# Mutating a nanobody against a ribonucleotide reductase-activating protein

The target was the anaerobic ribonucleoside-triphosphate reductase-activating protein from Bacillota: MHLRIAGIVSESVVDGPGVRYVVFGQGCPHACEDCQNPDTWDPKGGYETTTRELFKQIRKAPSCVRGVTLSGGEPFMQAAEMAELARRVHEIGMDVVTYTGYVYEELLIMAAEDPAVQLLLDQTDLLVDGPFKKDLKDIGLRFRGSSNQRLIDMKATRQQSKLVLLPEIK

The starting binder was a 117-residue nanobody: QVQLVESGGGLVQAGGSLRLSCAASGITFSKYSMAWYRQDPGKQRALVARIFTNGGTYYDDSVKGRFTISRDNAKNTVHLQMNSLKPEDTAVYYCNAFNYKRFENYWGQGTQVTVSS

Here is the predicted structure of the unmutated complex.
Amino acid sequence: MHLRIAGIVSESVVDGPGVRYVVFGQGCPHACEDCQNPDTWDPKGGYETTTRELFKQIRKAPSCVRGVTLSGGEPFMQAAEMAELARRVHEIGMDVVTYTGYVYEELLIMAAEDPAVQLLLDQTDLLVDGPFKKDLKDIGLRFRGSSNQRLIDMKATRQQSKLVLLPEIK
Amino acid sequence: QVQLVESGGGLVQAGGSLRLSCAASGITFSKYSMAWYRQDPGKQRALVARIFTNGGTYYDDSVKGRFTISRDNAKNTVHLQMNSLKPEDTAVYYCNAFNYKRFENYWGQGTQVTVSS
Repeated sequence: MHLRIAGIVSESVVDGPGVRYVVFGQGCPHACEDCQNPDTWDPKGGYETTTRELFKQIRKAPSCVRGVTLSGGEPFMQAAEMAELARRVHEIGMDVVTYTGYVYEELLIMAAEDPAVQLLLDQTDLLVDGPFKKDLKDIGLRFRGSSNQRLIDMKATRQQSKLVLLPEIK
Repeated sequence: QVQLVESGGGLVQAGGSLRLSCAASGITFSKYSMAWYRQDPGKQRALVARIFTNGGTYYDDSVKGRFTISRDNAKNTVHLQMNSLKPEDTAVYYCNAFNYKRFENYWGQGTQVTVSS
């Protein structure tokens, strides 16, 4: 599947648990003040690639890479493509972290109309939800930029049919 | 040309009510999620409420149970019924129209809401 990305980071320790291969999607509607990735807002920016090409690079990642993080602009703008990549990532035993400027409850409403949103939710192991808020910025937070954002254990949330946060991270 | 025009703002005493309206033109209104945001001076706009194209609604926790968002696709309008107003609800309120699939994001000019104690 074809998608637009701003770039990748092959080994990151700040974009989720463990060492991550990070894909920064292109296009973001949120326009958050002091956004860490403002170059990702324009849906016509970045460059085109394919889920096949990205998966080839991920398969070659060093054994220390625990999983893949979907970040950048807004991954749910390309939900079908990101879900396909995440599915391939799971086939090789890696986990998937997804960063979004939406809150989980909004994503549930969107998923009722758009099956691609549901597919990406289903393929996400850890969801970091919520817009970055400058006035709630806290550099001491692990894997979050501001205190309004949540670390959602998507496996437990699906199993229990209610929101379950990751208990050992703030 | 897309236009979103807010009305219904003003001065109200704490505990009172206001109804905001936003008239949209230049879009296929039924294809857009509609929202109300509010902004204090020197701060970023914050989501108050959203109504999706399927009629689903989301509310910020600070307004849940007090505010109600609704839409009328026949009249191309979105409304925010604000009850039990508090001084902290004082802000400029902006109408927003958004279609994430098309990356189309439009804003109104804003309407002032002032809640006095």

Numbering runs sequentially along each chain and follows no antibody scheme. Every structure and outcome came from computational prediction, without experimental confirmation.

The site centred on a target helix that mixed acidic residues (Glu105, Glu106, Glu113) with hydrophobic ones (Ile109, Met110). The binder's CDR2 loop lay against this helix, while CDR3 reached target Pro29, Met77, Met110 and Asp114. Each mutant was made from, and compared with, the best design so far, called the template.

## Tyr100 to Trp

The mutant carrying Tyr100 to Trp, in CDR3, was predicted to associate less readily than the template. Tyrosine had rested against target Met110 and hydrogen-bonded to Asp114, whereas the mutant could not be placed reliably. Tryptophan's greater bulk may have suited this spot poorly, and the template kept tyrosine.

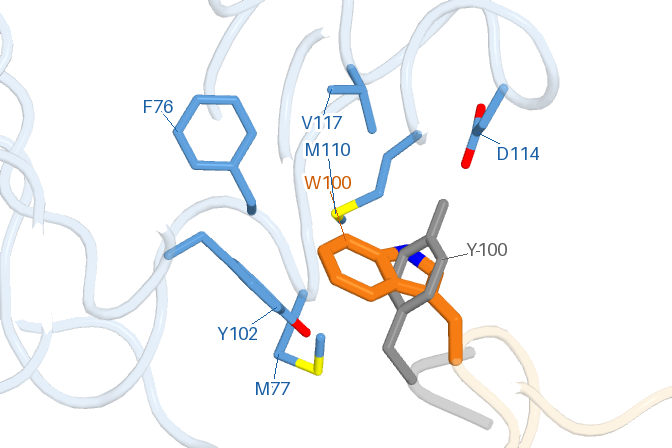
Tyr100 to Trp, with the old side chain in gray, the new in orange, and target residues including Met110 and Asp114 in blue. Only one of the repeated predictions is pictured each time, with dashes for its possible hydrogen bonds; only those that persist from model to model count as bonds in the text.

## Arg50 to Leu, Tyr58 to Ile and Tyr100 to Phe

Following Arg50 to Leu, Tyr58 to Ile and Tyr100 to Phe, the complex showed impaired predicted binding. In CDR2, Arg50 had formed a salt bridge with target Glu106, and Tyr58 had covered target Val103, Glu105 and Glu106. The mutations removed a charge and two hydroxyls facing an acidic surface. No dependable model emerged, none could be blamed individually, and all were dropped.

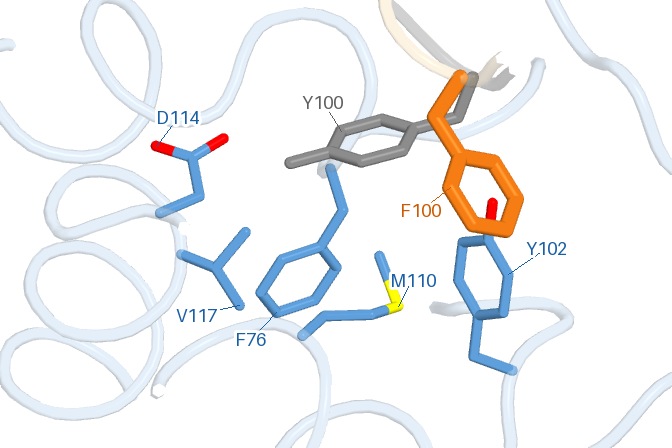
Tyr100 to Phe, overlaid on the template's pose near target Tyr102, Met110 and Asp114.

## Thr53 to Gln, Thr57 to Ile and Tyr100 to Phe

Engineered into the template, Thr53 to Gln, Thr57 to Ile and Tyr100 to Phe loosened modelled binding. In CDR2, Thr53 had hydrogen-bonded to target Glu113, while Thr57 had only grazed target Ile109. Disturbed hydrogen bonding at binder positions 53 and 100 was a plausible cause, but the new contacts were uncertain. The template stood.

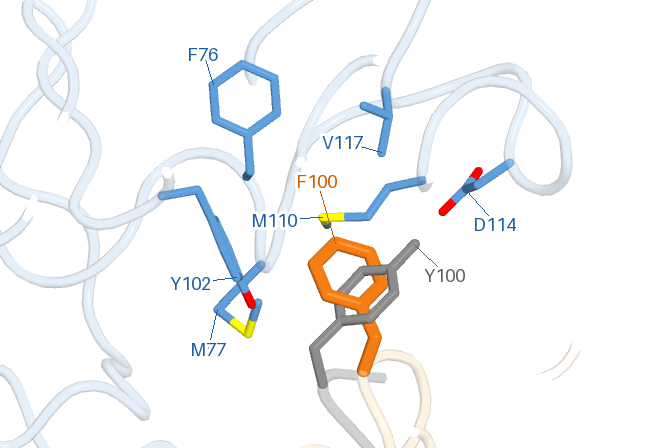
Tyr100 to Phe among target Phe76, Met77, Met110 and Asp114.

## Tyr58 to Arg

Tyr58 to Arg left the nanobody a weaker predicted binder and was discarded. A positive charge might seem suited to target Glu105 and Glu106, yet the mutant found no convincing orientation. The flat ring's fit over those residues and Val103 probably mattered more than opposite charge.

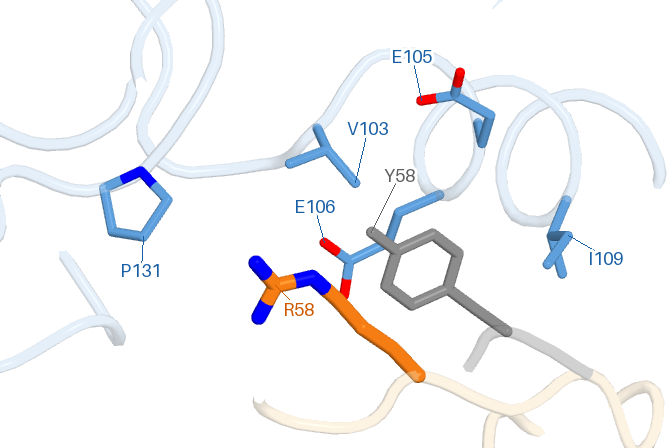
Tyr58 to Arg beside target Val103, Glu105 and Glu106.

## Phe52 to Met

With Phe52 to Met, in CDR2, the binder was expected to associate less readily. Phenylalanine had lain against target Glu106, Ile109 and Met110, and the mutant's placement was unreliable. Methionine is also hydrophobic, but its flexible chain may have been a poor substitute for a broad, rigid face. Phe52 stayed.

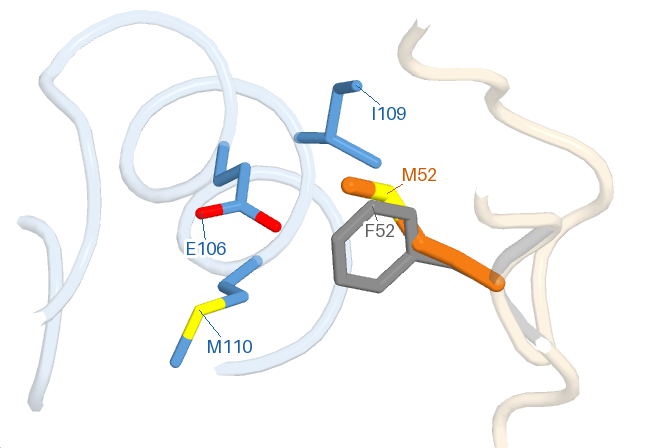
Phe52 to Met, overlaid on the template's pose beside target Glu106, Ile109 and Met110.

## Tyr100 to Arg

Following Tyr100 to Arg, the complex showed improved predicted binding, and this mutant became the template. Where tyrosine had hydrogen-bonded to target Asp114, arginine formed a salt bridge. It also touched target Met77 and hydrogen-bonded to the Phe76 backbone, so its reach and polar tip probably both helped. Elsewhere, binder Thr53 gained a hydrogen bond from its backbone to target Glu113, while binder Asn54 lost one to the target's Ile109 backbone.

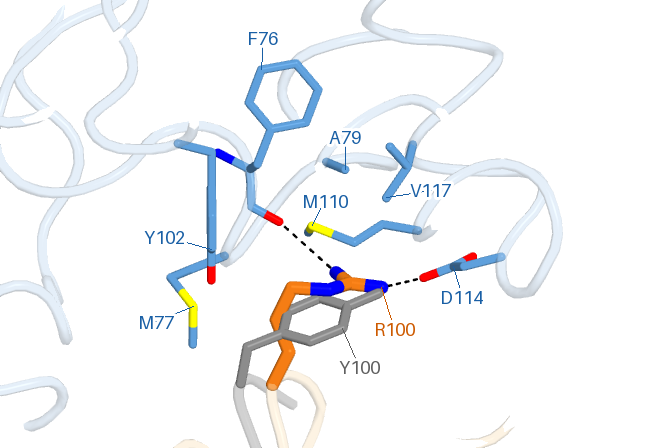
Tyr100 to Arg among target Phe76, Met77, Met110 and Asp114.

## Arg100 to His

Introduced into this template, Arg100 to His loosened computed binding. Histidine contacted target Met77 and Met110 and hydrogen-bonded to Asp114, but the salt bridge and the bond to target Phe76 disappeared. The shorter, mostly neutral side chain apparently could not make up for those losses in this pose, so arginine was retained.

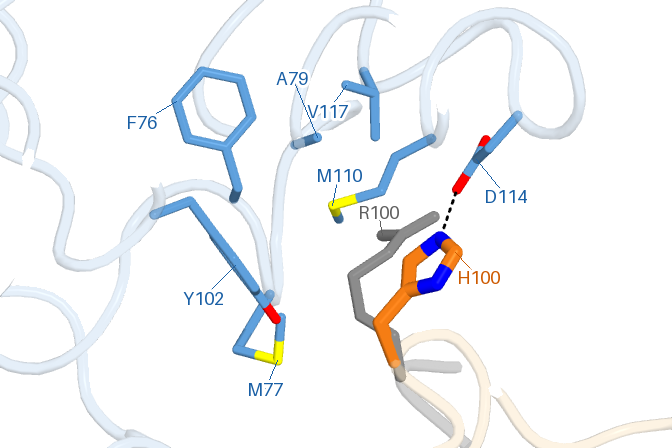
Arg100 to His near target Phe76, Met77, Met110 and Asp114.

## Tyr58 to Trp, Lys101 to Arg and Phe103 to Thr

Tyr58 to Trp, Lys101 to Arg and Phe103 to Thr left a far weaker predicted binder, which was set aside. In CDR3, Lys101 had merely brushed target Asp114, but Phe103 had nestled against target Gly27, Cys28, Pro29, Pro43 and Met77. Losing that ring or enlarging the one at binder position 58 could have been costly, though no trustworthy structure emerged to distinguish the causes.

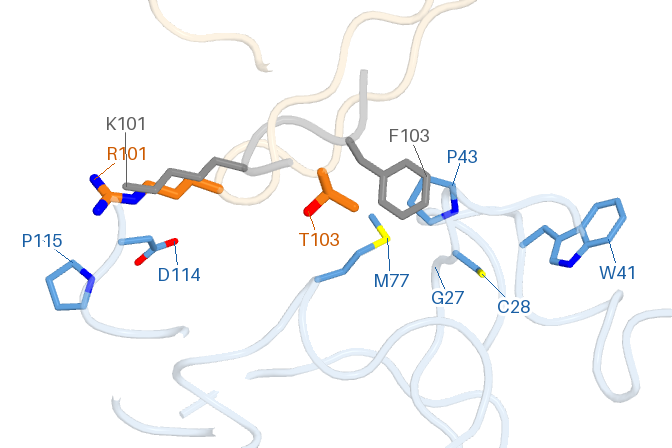
Phe103 to Thr and Lys101 to Arg, with target Cys28, Pro43, Met77 and Asp114.

## Tyr32 to Phe, Phe98 to Leu and Arg102 to Lys

The mutant combining Tyr32 to Phe, Phe98 to Leu and Arg102 to Lys was predicted to associate more readily and became the template. Binder positions 32 (CDR1) and 102 (CDR3) made no persistent target contact before or after. Leu98 kept phenylalanine's contact with target Pro29 but gave up Met77. Binder Asn54 regained its bond to target Ile109, while Arg100 and Phe103 picked up target Met110 and Gln78, respectively. The loops may have settled better, although no single mutation could be credited.

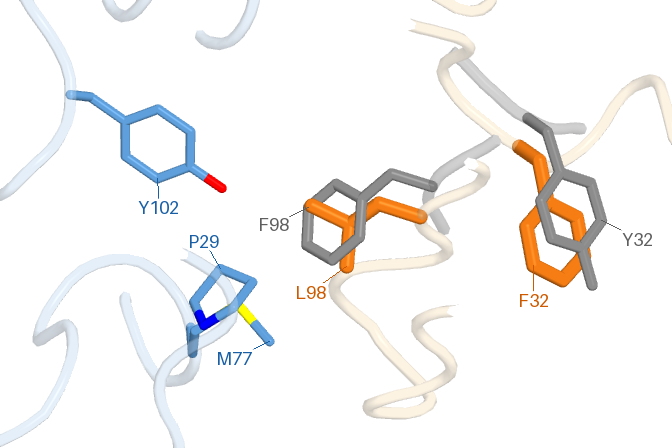
Phe98 to Leu and Tyr32 to Phe, with target Pro29, Met77 and Tyr102.

## Arg50 to Asn

After Arg50 to Asn, the complex showed severely impaired predicted binding, and its geometry became uncertain. Short, neutral asparagine could not reproduce the salt bridge with target Glu106, which suggested that this charge pair anchored the interface. The template kept Arg50.

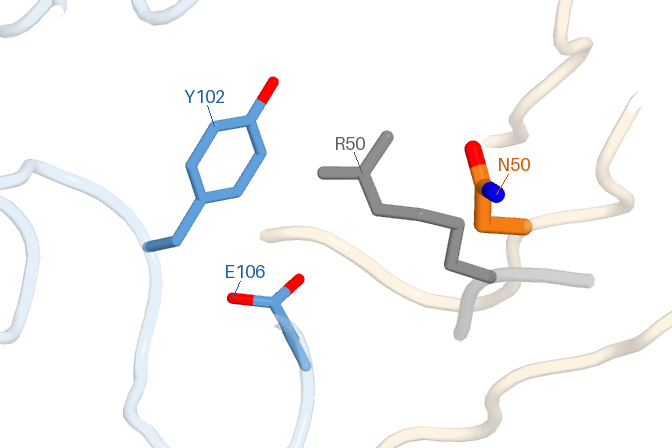
Arg50 to Asn beside target Tyr102 and Glu106.

## Ser33 to Thr, Thr53 to Asp, Arg100 to His and Phe103 to Gly

Built into the template together, Ser33 to Thr, Thr53 to Asp, Arg100 to His and Phe103 to Gly tightened modelled binding, and all were carried forward. Position 33 in CDR1 still had no stable target contact, Asp53 lost threonine's bonds to target Glu113, and Gly103 only skimmed the surface that phenylalanine had covered.

The binder also shifted. His100 lacked the salt bridge but lay against target Phe76, Met77, Tyr102 and Met110, hydrogen-bonding to Tyr102 and the Phe76 backbone. Framework Gln44 exchanged bonds to target Glu33 and Phe132 for contacts with Lys133, Lys134 and Asp135. Histidine alone had been unfavorable earlier, so its fit here probably depended on the altered surroundings.

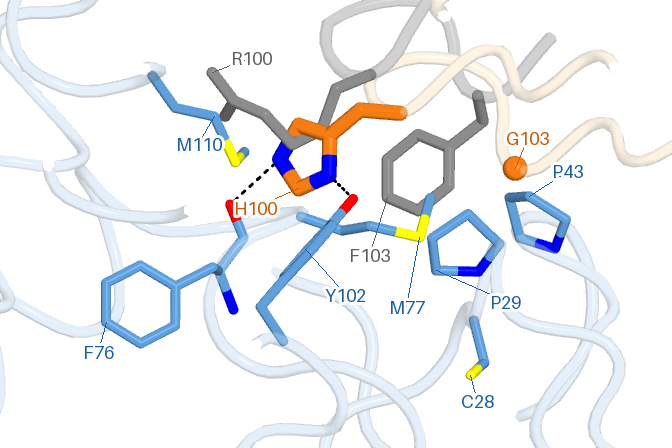
Arg100 to His and Phe103 to Gly, with target Pro29, Pro43, Phe76, Met77 and Tyr102.

## Tyr58 to Met

Tyr58 to Met made the nanobody a much weaker predicted binder and was rejected. Tyrosine had still covered target Val103, Glu105 and Glu106 after the shift, and the mutant could not be positioned with confidence. As with arginine, a flexible chain seemed unable to replace the ring.

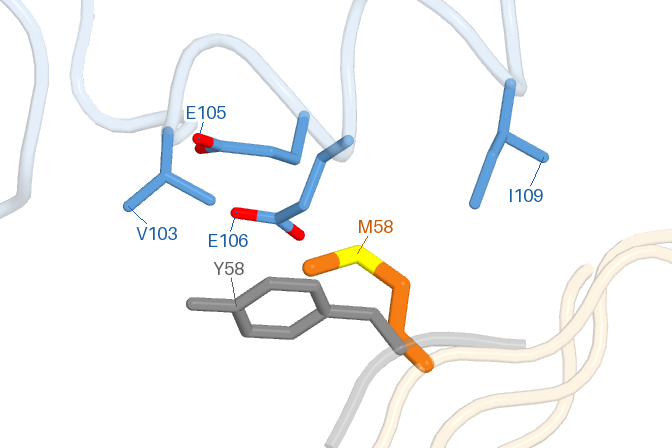
Tyr58 to Met beside target Val103, Glu105, Glu106 and Ile109.

## Phe52 to Gln, Asn54 to Leu and Lys102 to Arg

The mutant with Phe52 to Gln, Asn54 to Leu and Lys102 to Arg was expected to associate far less readily and was not kept. Its contacts were unresolved, but glutamine removed the ring facing target Ile109 and Met110, and leucine's side chain could not hydrogen-bond to the Ile109 backbone. These seemed likelier causes than replacing binder Lys102, which had scarcely reached target Pro43 and Met77.

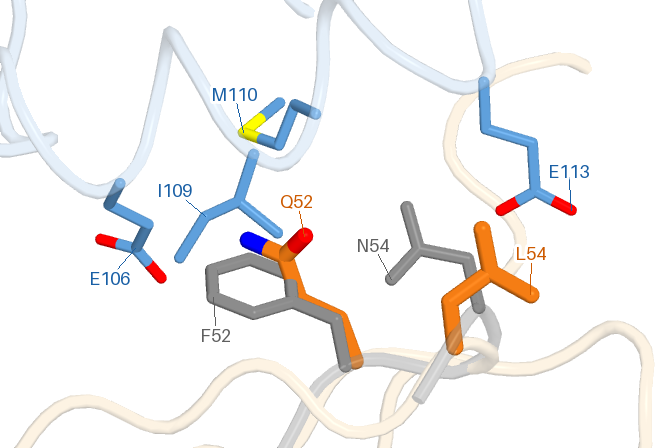
Phe52 to Gln and Asn54 to Leu beside target Glu106, Ile109, Met110 and Glu113.

## Glu104 to Trp

Following Glu104 to Trp, in CDR3, computed binding was impaired, so the template was unchanged. Glutamate had lightly touched target Pro29, and tryptophan found no lasting partner. Binder His100 lost its contacts with target Phe76, and Gln44 lost its packing against target Lys133. The effect appeared indirect, since local contacts did not explain it.

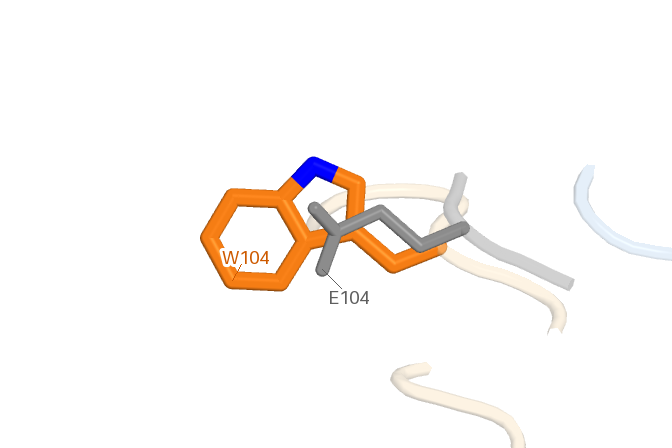
Glu104 to Trp, with no target residue close enough to draw.

## Asn54 to Leu, Lys101 to Gly, Gly103 to Ser and Asn105 to Asp

Engineered into the template, Asn54 to Leu, Lys101 to Gly, Gly103 to Ser and Asn105 to Asp greatly loosened predicted binding and were discarded. In the template, Lys101 had formed a salt bridge with target Asp114, and Asn105 had hydrogen-bonded to the target backbone at Pro29 and His30. Removing side-chain donors at binder positions 54, 101 and 105 while adding negative charge probably suited the acidic site poorly. No reliable structure resulted, and serine's contribution remained unknown.

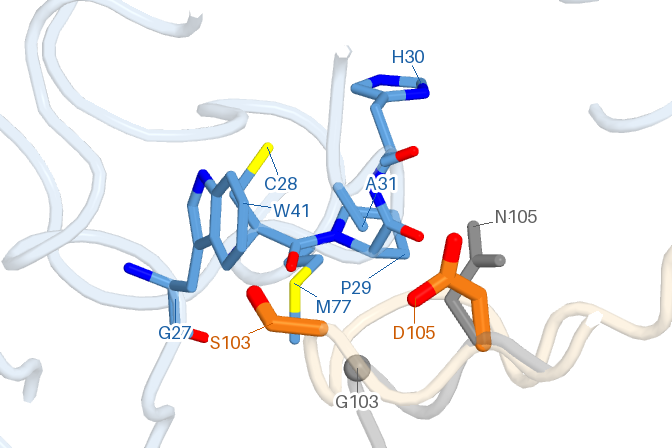
Asn105 to Asp and Gly103 to Ser, overlaid on the template's pose near target Pro29, His30, Ala31 and Met77.

## The final design and what the predictions favored

The best design carried Tyr32 to Phe, Ser33 to Thr, Thr53 to Asp, Phe98 to Leu, Tyr100 to His, Arg102 to Lys and Phe103 to Gly. It had a confidently modelled interface and was predicted to bind far better than the starting nanobody.

Its sequence was: QVQLVESGGGLVQAGGSLRLSCAASGITFSKFTMAWYRQDPGKQRALVARIFDNGGTYYDDSVKGRFTISRDNAKNTVHLQMNSLKPEDTAVYYCNALNHKKGENYWGQGTQVTVSS

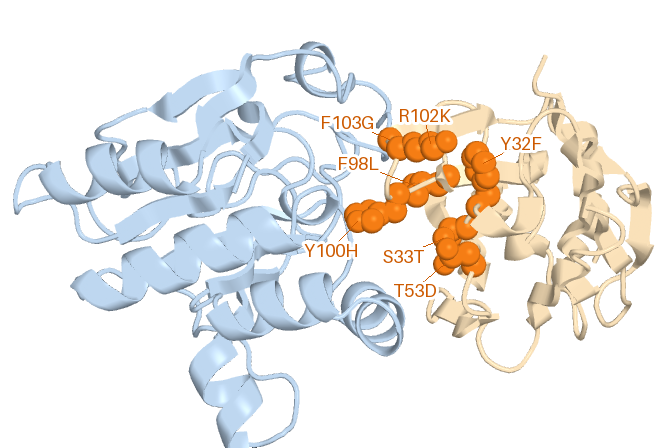
The whole final complex, with the target pale blue, the binder pale orange and side chains that differ from the start as orange spheres.

Against the target helix, the predictions favored positive Arg50 opposite target Glu106, with aromatic Phe52 and Tyr58 supplying flat packing surfaces. Single mutations supported each of these. Binder Asn54 added a hydrogen bond to the target backbone, although its importance was never isolated.

In CDR3, they favored a polar side chain at position 100 that could pack against target Met77 and bond to the Phe76 backbone: arginine in the earlier pose, histidine in the shifted one. The final interface also used hydrophobic Leu98 against target Pro29, positive Lys101 against target Asp114, and the amides of Asn105 and framework Gln44 against target loop backbones. A ring at binder position 103 was dispensable in at least one combination.

The predictions disfavored removing the charge at binder position 50, trading the rings at 52 or 58 for flexible chains, placing tryptophan at 100 or 104, and stripping several hydrogen-bond donors from the interface at once.